# Mutating a minibinder against a gammaproteobacterial hydrolase

Target, a hydrolase from Gammaproteobacteria or possibly one domain of it: MLKPNNTAFVLVDVQGRLATLMHDKQSLFSNLQKLIKSLQILGVPIIWLEQMPQAIGTTSMVLASLLPKQQPIVKSSFSAWANNEFVDAVKASGAKSILVAGIEAHVCVYQTATDLFDNGFDVEVIADAVSSRSSANKHIALTKMQQYGLKLSSTEMALFELMGNAESKAFKQIIKIIK

Starting minibinder, 76 residues: MPMTAKEALEFMPDLSAEDLIRLMRFFQKNSGNPEEQRELYDFLAEKIKKMGEDDRKLVRKVLAELKEARRRARRR

Co-folded model of the target and the binder:
């Protein structure tokens, strides 16, 4: 069961025109906003990634505006684990459980999540907060990661695990965000 | 290839008045392009027609503040 003090969230490369081409993009962006807003309330660290923003654009403003006190970690590798700043950020979080969301499910998400898993983290891919330009590539990626040993979760599953009960102040705030 | 504010908002229909205000302030602070700011303001004028009266008043107040700040920046 996820705990806020042992969990970090990795937001992968939701940038530029590519983000607007994602399968089910309205649901994708809705769930990403719910995750970022709710995880901030829960005090879960958010590790923010961008792939070569000079080439493909910066993070979509609807998400970037939720992270005003942070800067993205810029990478050129598909797996963020090949980037030392990302590795240091994950270790500094103290988390053993890592939630992964973003794009594309079959490229940067897949390679980053798999490397985190191979390096001893308990990785959960938030299946309704990842996407690819095609639904086929999204489903292949989710299936391959699950077969490899990674866990699949959803936006609500992750948030309800982290909240733990319906009596907290965080629950009252987060239920308004989810609905 | 920065996405315009209008393009970003067109596929996100569930934004609250608070979300819109956050985006307006973020965009003004991080965009130096008055044309893109104007596009955002025009889009928001249409979007707020469907909101409750308190939310419309709040968004309109923020829009007026941002327009005034833009006017002052152009004259300096």
């Amino acid at each position: 069961m996820l705990k806020p003090n042992n969990t970090a969230f990795v937001l992968v490369d939701v940038q530029g025109r590519l983000a607007t081409l994602m399968h089910d993009k309205q649901s994708l962006f809705s769930n990403l906003q719910k995750l970022i807003k709710s995880l901030q309330i829960l005090g879960v660290p958010i590790i923010w990634l961008e792939q070569m923003p000079q080439a493909i654009g910066t993070t979509s403003m609807v998400l970037a505006s939720l992270l005003p006190k942070q800067q993205p970690i810029v990478k050129s590798s598909f797996s963020a684990w090949a980037n030392n700043e990302f590795v240091d950020a994950v270790k500094a979080s103290g988390a053993k459980s890592i939630l992964v969301a973003g794009i594309e499910a079959h490229v940067c998400v897949y390679q980053t999540a798999t490397d985190l898993f191979d390096n001893g983290f308990d990785v959960e891919v938030i299946a309704d907060a990842v996407s690819s330009r095609s639904s086929a590539n999204k489903h292949i990626a989710l299936t391959k990661m699950q077969q490899y040993g990674l866990k699949l979760s959803s936006t609500e599953m992750a948030l309800f695990e982290l909240m733990g009960n319906a009596e907290s102040k965080a629950f009252k705030q987060i239920i308004k965000i989810i609905k | 290839m920065p996405m315009t504010a209008k393009e970003a908002l067109e596929f996100m229909p569930d934004l609250s008045a608070e979300d819109l205000i956050r985006l307006m302030r973020f965009f003004q602070k991080n965009s130096g392009n008055p044309e893109e700011q104007r596009e955002l303001y025009d889009f928001l004028a249409e979007k707020i027609k469907k909101m409750g009266e308190d939310d419309r008043k709040l968004v309109r107040k923020v829009l007026a503040e941002l327009k005034e700040a833009r006017r002052r920046a152009r004259r300096r």

The site combines nonpolar target side chains, notably Phe29, Met61 and Val62, with polar and charged ones such as Thr20, Lys25, Lys37 and Ser65. The binder meets it with its N-terminal loop, its first two helices and the loop that joins them. All structures and binding verdicts here come from computation, not from experiment. Each step mutates the best design so far, called the parent, and is compared with it.

## 1. L23F

Leu23, in helix 2 of the binder, rests against target Met61 and Val62. With phenylalanine in its place, the design ranks far worse. The variant has no reliably predicted binding position, so its contacts cannot be read. The likely cause is that a large, rigid ring does not fit the space leucine occupies.

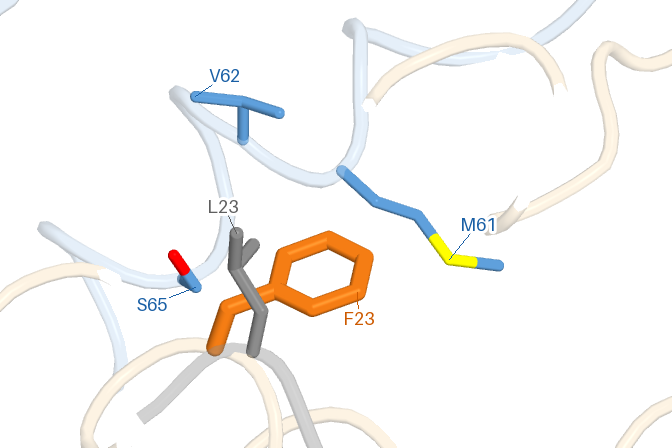
L23F beside target Met61, Val62 and Ser65, with the old side chain in gray, the new one in orange and target residues in blue. Dashes in these pictures mark polar contacts in a single prediction; some don't hold up in repeat predictions, and the text doesn't count them.

## 2. F11R and R22F

Binder Phe11, a loop residue, lies against target Thr20, Lys25 and Phe29. Binder Arg22, in helix 2, hydrogen-bonds to target Ser65, touches Leu66 and sits near the like charge of Lys37. The double mutant is a much poorer predicted binder and cannot be placed on the target with confidence. Losing an aromatic contact at position 11 or putting a bulky ring at position 22 could each account for this.

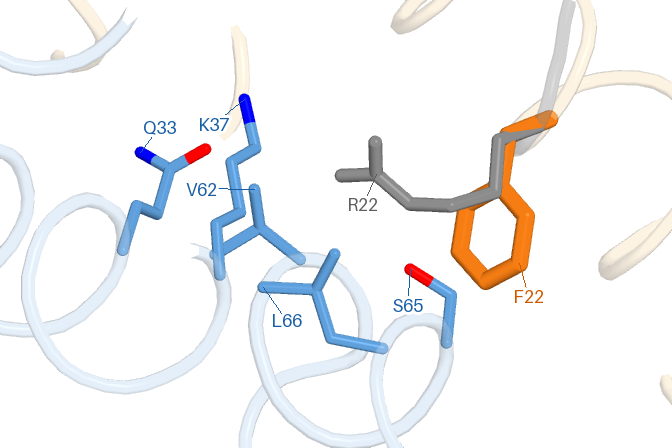
R22F, with the variant laid onto the parent's pose, near target Gln33, Lys37, Val62, Ser65 and Leu66.

## 3. M12F and F27L

The binder's loop residue Met12 spans target Phe29 and Val62, while its Phe27, in helix 2, touches target Met61. Together the mutations rank worse than the parent. Both new side chains keep the same partners, so the contacts do not explain the decline. Extra bulk at position 12 or a smaller surface at position 27 may spoil the fit.

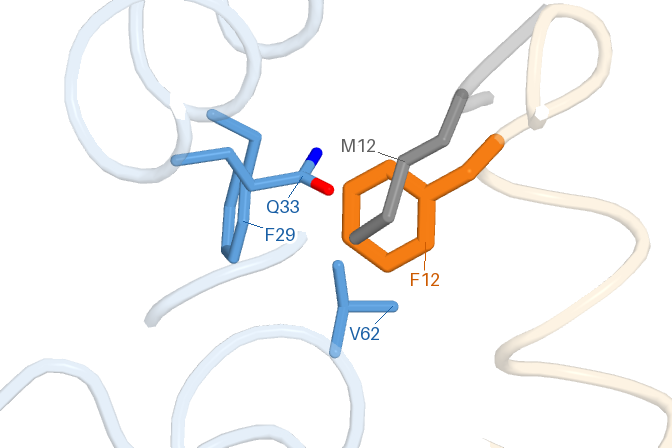
M12F with target Phe29, Gln33 and Val62.

## 4. F11Y

This mutation adds a hydroxyl to the binder ring that contacts target Thr20, Lys25 and Phe29. The ranking is essentially unchanged, and the starting design remains the parent. Tyrosine still meets target Thr20 and Lys25, though no longer Phe29. The position appears to accept either ring, with no net benefit from the hydroxyl.

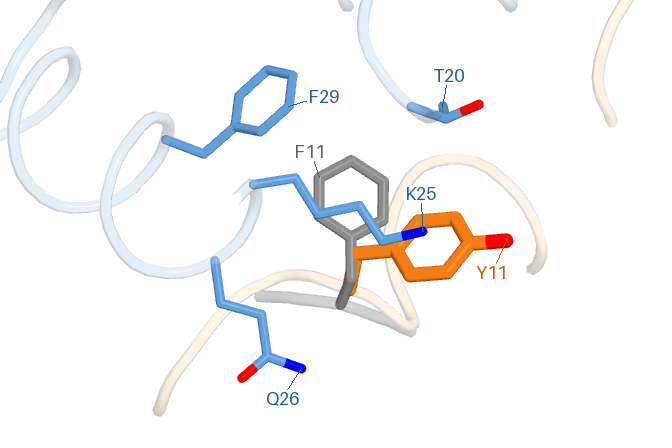
F11Y among target Thr20, Lys25, Gln26 and Phe29.

## 5. T4S and L23I

Binder Thr4, in the N-terminal loop, has no lasting contact with the target, whereas binder Leu23 sits on target Met61 and Val62. The variant ranks better, and both mutations are carried forward. Ser4 likewise finds no regular partner, and Ile23 keeps those of leucine. Isoleucine may match this nonpolar surface more closely, changing shape without the added bulk of phenylalanine, but the step does not separate its effect from that of Ser4.

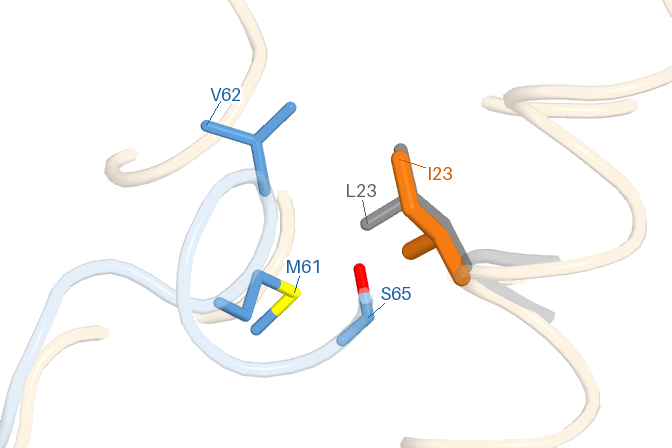
L23I next to target Met61, Val62 and Ser65.

## 6. M3P and A5P

In the new parent, the binder's loop residue Met3 lies along target Gly16, Arg17 and Thr20, and its Ala5, in helix 1, touches target Met61. Two prolines give a better predicted binder, which becomes the parent. Each retains the old contacts, and the backbone of binder Pro2 gains a hydrogen bond to target Arg17. Because proline restricts backbone rotation, one or both mutations may hold the N-terminus in a shape that suits this arginine.

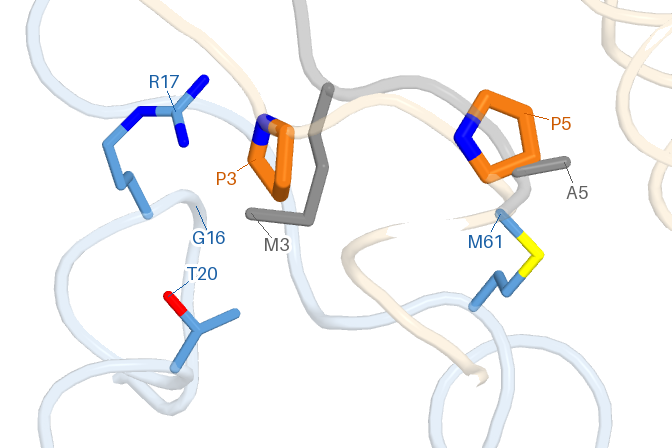
M3P and A5P with target Gly16, Arg17, Thr20 and Met61.

## 7. L9V and D19E

Binder Leu9, in helix 1, contacts target Met61, and binder Asp19, in helix 2, forms a salt bridge with target Lys37. Although both mutations preserve chemical class, the design ranks far worse. No dependable model of the complex emerges. Valine may be too short to cover the methionine and favors helices less than leucine does, while the longer glutamate may misalign the salt bridge. Either could be responsible.

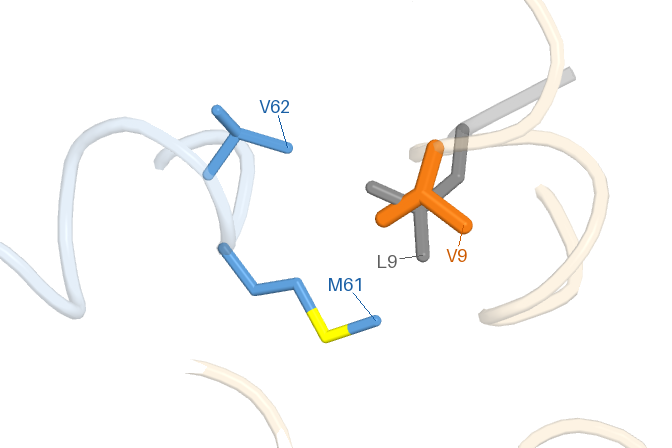
L9V near target Met61 and Val62.

## 8. M12V

Valine replaces binder Met12, the loop residue against target Phe29 and Val62. This single mutation ranks better and is kept. Val12 reaches both of the same partners, so the gain probably reflects fit or rigidity: a short, branched side chain has less freedom to lose on binding than methionine. A preference for compactness would also agree with step 3, although phenylalanine there comes with a second mutation.

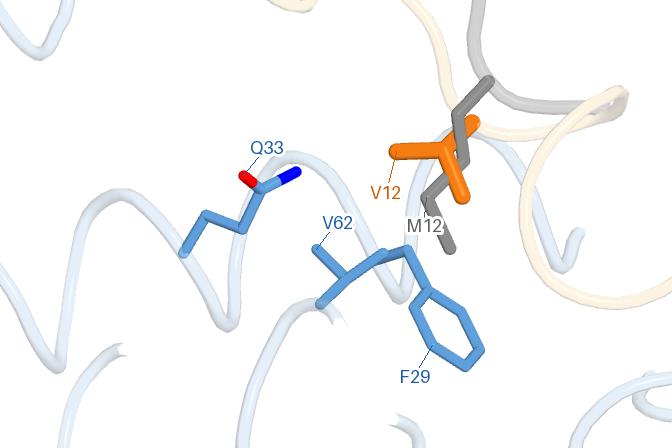
M12V beside target Phe29, Gln33 and Val62.

## 9. S16N and F26W

The binder's loop residue Ser16 has no consistent target partner. Its Phe26, in helix 2, covers target Met61, Ala64 and Ser65. Mutating both leaves the design level with the parent, and neither change is retained. Asn16 still does not engage the target, and Trp26 covers the same residues as phenylalanine, suggesting that the larger ring finds little more to touch.

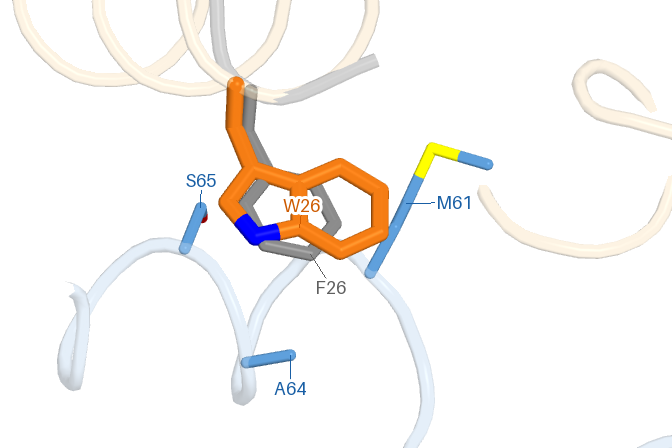
F26W over target Met61, Ala64 and Ser65.

## 10. F26W

Here tryptophan alone replaces binder Phe26, the ring over target Met61, Ala64 and Ser65. Again the ranking holds steady, and the parent keeps phenylalanine. The contacts are unchanged, so the position seems to have room for a larger aromatic without rewarding it. The result also makes it unlikely that S16N hides a gain in step 9.

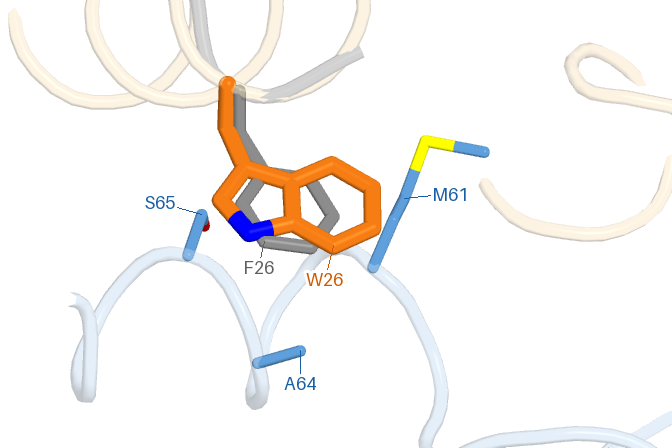
F26W as a single mutation, with target Met61, Ala64 and Ser65.

## 11. M1G and V59A

Binder Met1 hydrogen-bonds through its backbone to target Arg17, while binder Val59, in helix 4, makes no sustained target contact. The result is a poorer predicted binder. Gly1 preserves the hydrogen bond and Ala59 stays off the interface, leaving the loss unexplained by contacts. Glycine might loosen the N-terminus, or alanine might weaken the binder's internal packing.

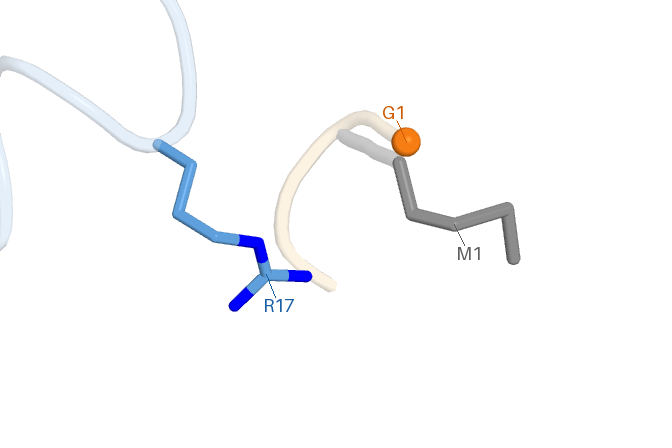
M1G next to target Arg17.

## 12. R38Q

Arg38, in the binder's helix 3, has no regular partner on the target. Exchanging it for glutamine makes no appreciable difference to the ranking, and the parent stands. Gln38 forms no stable contact either, so this positive charge probably matters little to the interface.

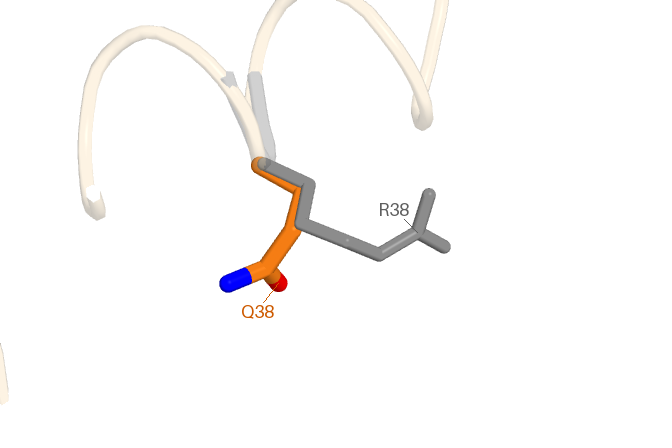
R38Q, with no target residue close enough to be drawn.

## 13. Q37S

Binder Gln37, also in helix 3, likewise lies outside the interface. The serine variant ranks on a par with the parent and is not adopted. Ser37 gains no target partner, while elsewhere binder Phe27 loses its contact with target Met61. That contact may be dispensable while other binder residues cover the methionine.

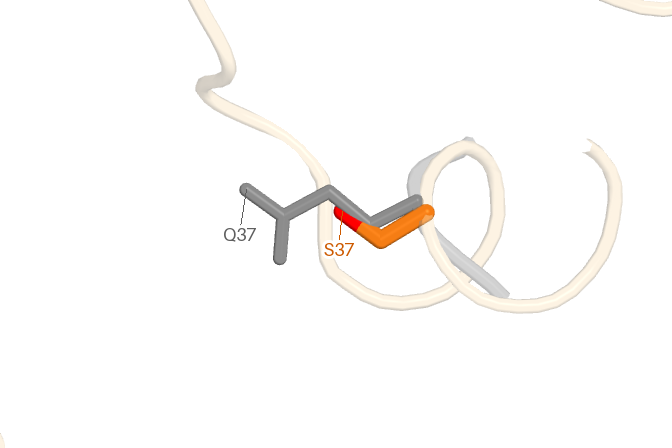
Q37S, with no target residue within drawing range.

## 14. E7K and R22W

Binder Glu7, in helix 1, forms a salt bridge with target Arg17. Binder Arg22 now hydrogen-bonds to both target Ser65 and the backbone of Val62, still touching Leu66 and lying near Lys37. These mutations yield a far poorer predicted binder, whose placement on the target is uncertain. Lysine probably turns attraction to target Arg17 into repulsion, and tryptophan may crowd the target helix. The two effects cannot be told apart.

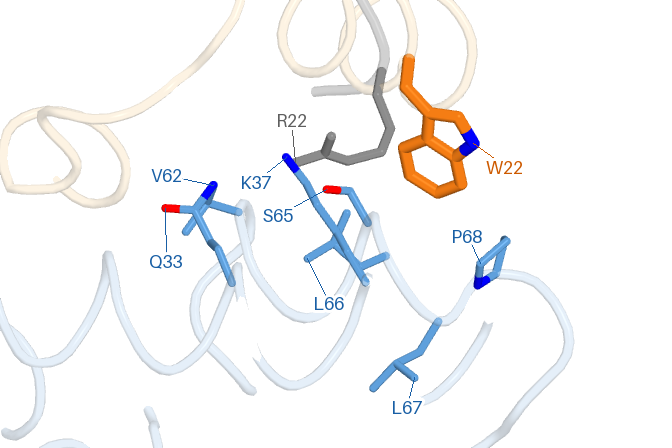
R22W near target Gln33, Lys37, Val62, Ser65 and Leu66.

## 15. R22N and M51Y

Asparagine replaces binder Arg22, the hydrogen-bond partner of target Val62 and Ser65, and tyrosine replaces binder Met51, a loop residue off the interface. The design ranks about the same, so the parent is retained. Asn22 only grazes target Ser65 and Leu66, and Tyr51 makes no lasting contact. Relief of the repulsion from target Lys37 may offset the lost hydrogen bonds, though a contribution from Tyr51 cannot be excluded. Arginine therefore seems replaceable, and its loss alone is unlikely to explain steps 2 and 14.

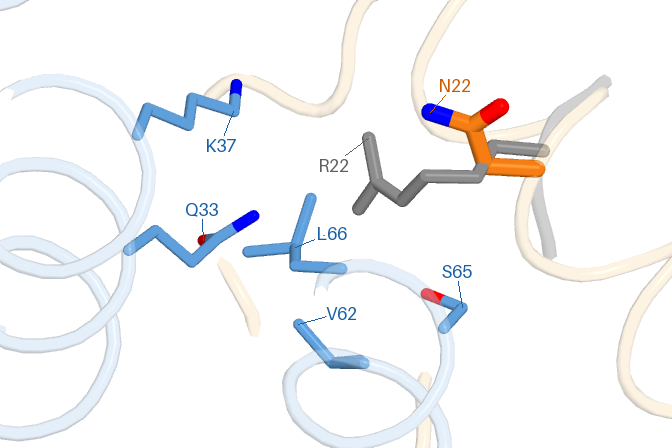
R22N with target Gln33, Lys37, Val62, Ser65 and Leu66.

## The final design and what the predictions favor

The best design is the one from step 8. It carries M3P, T4S, A5P, M12V and L23I, ranks far better than the start and has a confidently predicted interface.

Final sequence: MPPSPKEALEFVPDLSAEDLIRIMRFFQKNSGNPEEQRELYDFLAEKIKKMGEDDRKLVRKVLAELKEARRRARRR

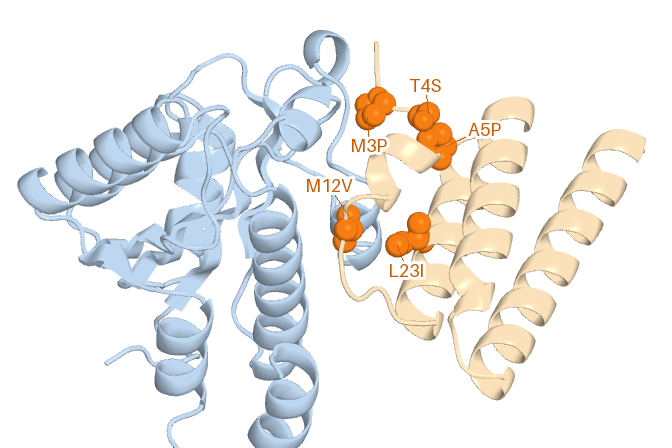
The final complex, with the target in pale blue, the binder in pale orange and side chains that differ from the start as orange spheres.

The predictions favor a close nonpolar fit around target Phe29, Met61 and Val62. On the binder, this means compact, branched side chains at positions 12 and 23, supported by Leu9 and aromatic rings at 11, 26 and 27. Val12 is the only gain traced to a single mutation. Tyrosine at 11 and tryptophan at 26 are tolerated without benefit.

Around this patch, the favored binder pairs Glu7 with target Arg17 and Asp19 with target Lys37, and its proline-rich N-terminus offers backbone hydrogen bonds to target Arg17. Binder position 22 accommodates the polar side chains arginine and asparagine.

The clearest thing to avoid is phenylalanine at binder position 23. Paired mutations, where blame is less certain, also argue against positive charge at 7 or 11, aromatic rings at 12 or 22, smaller side chains at 1, 9, 27 or 59, and a longer acid at 19.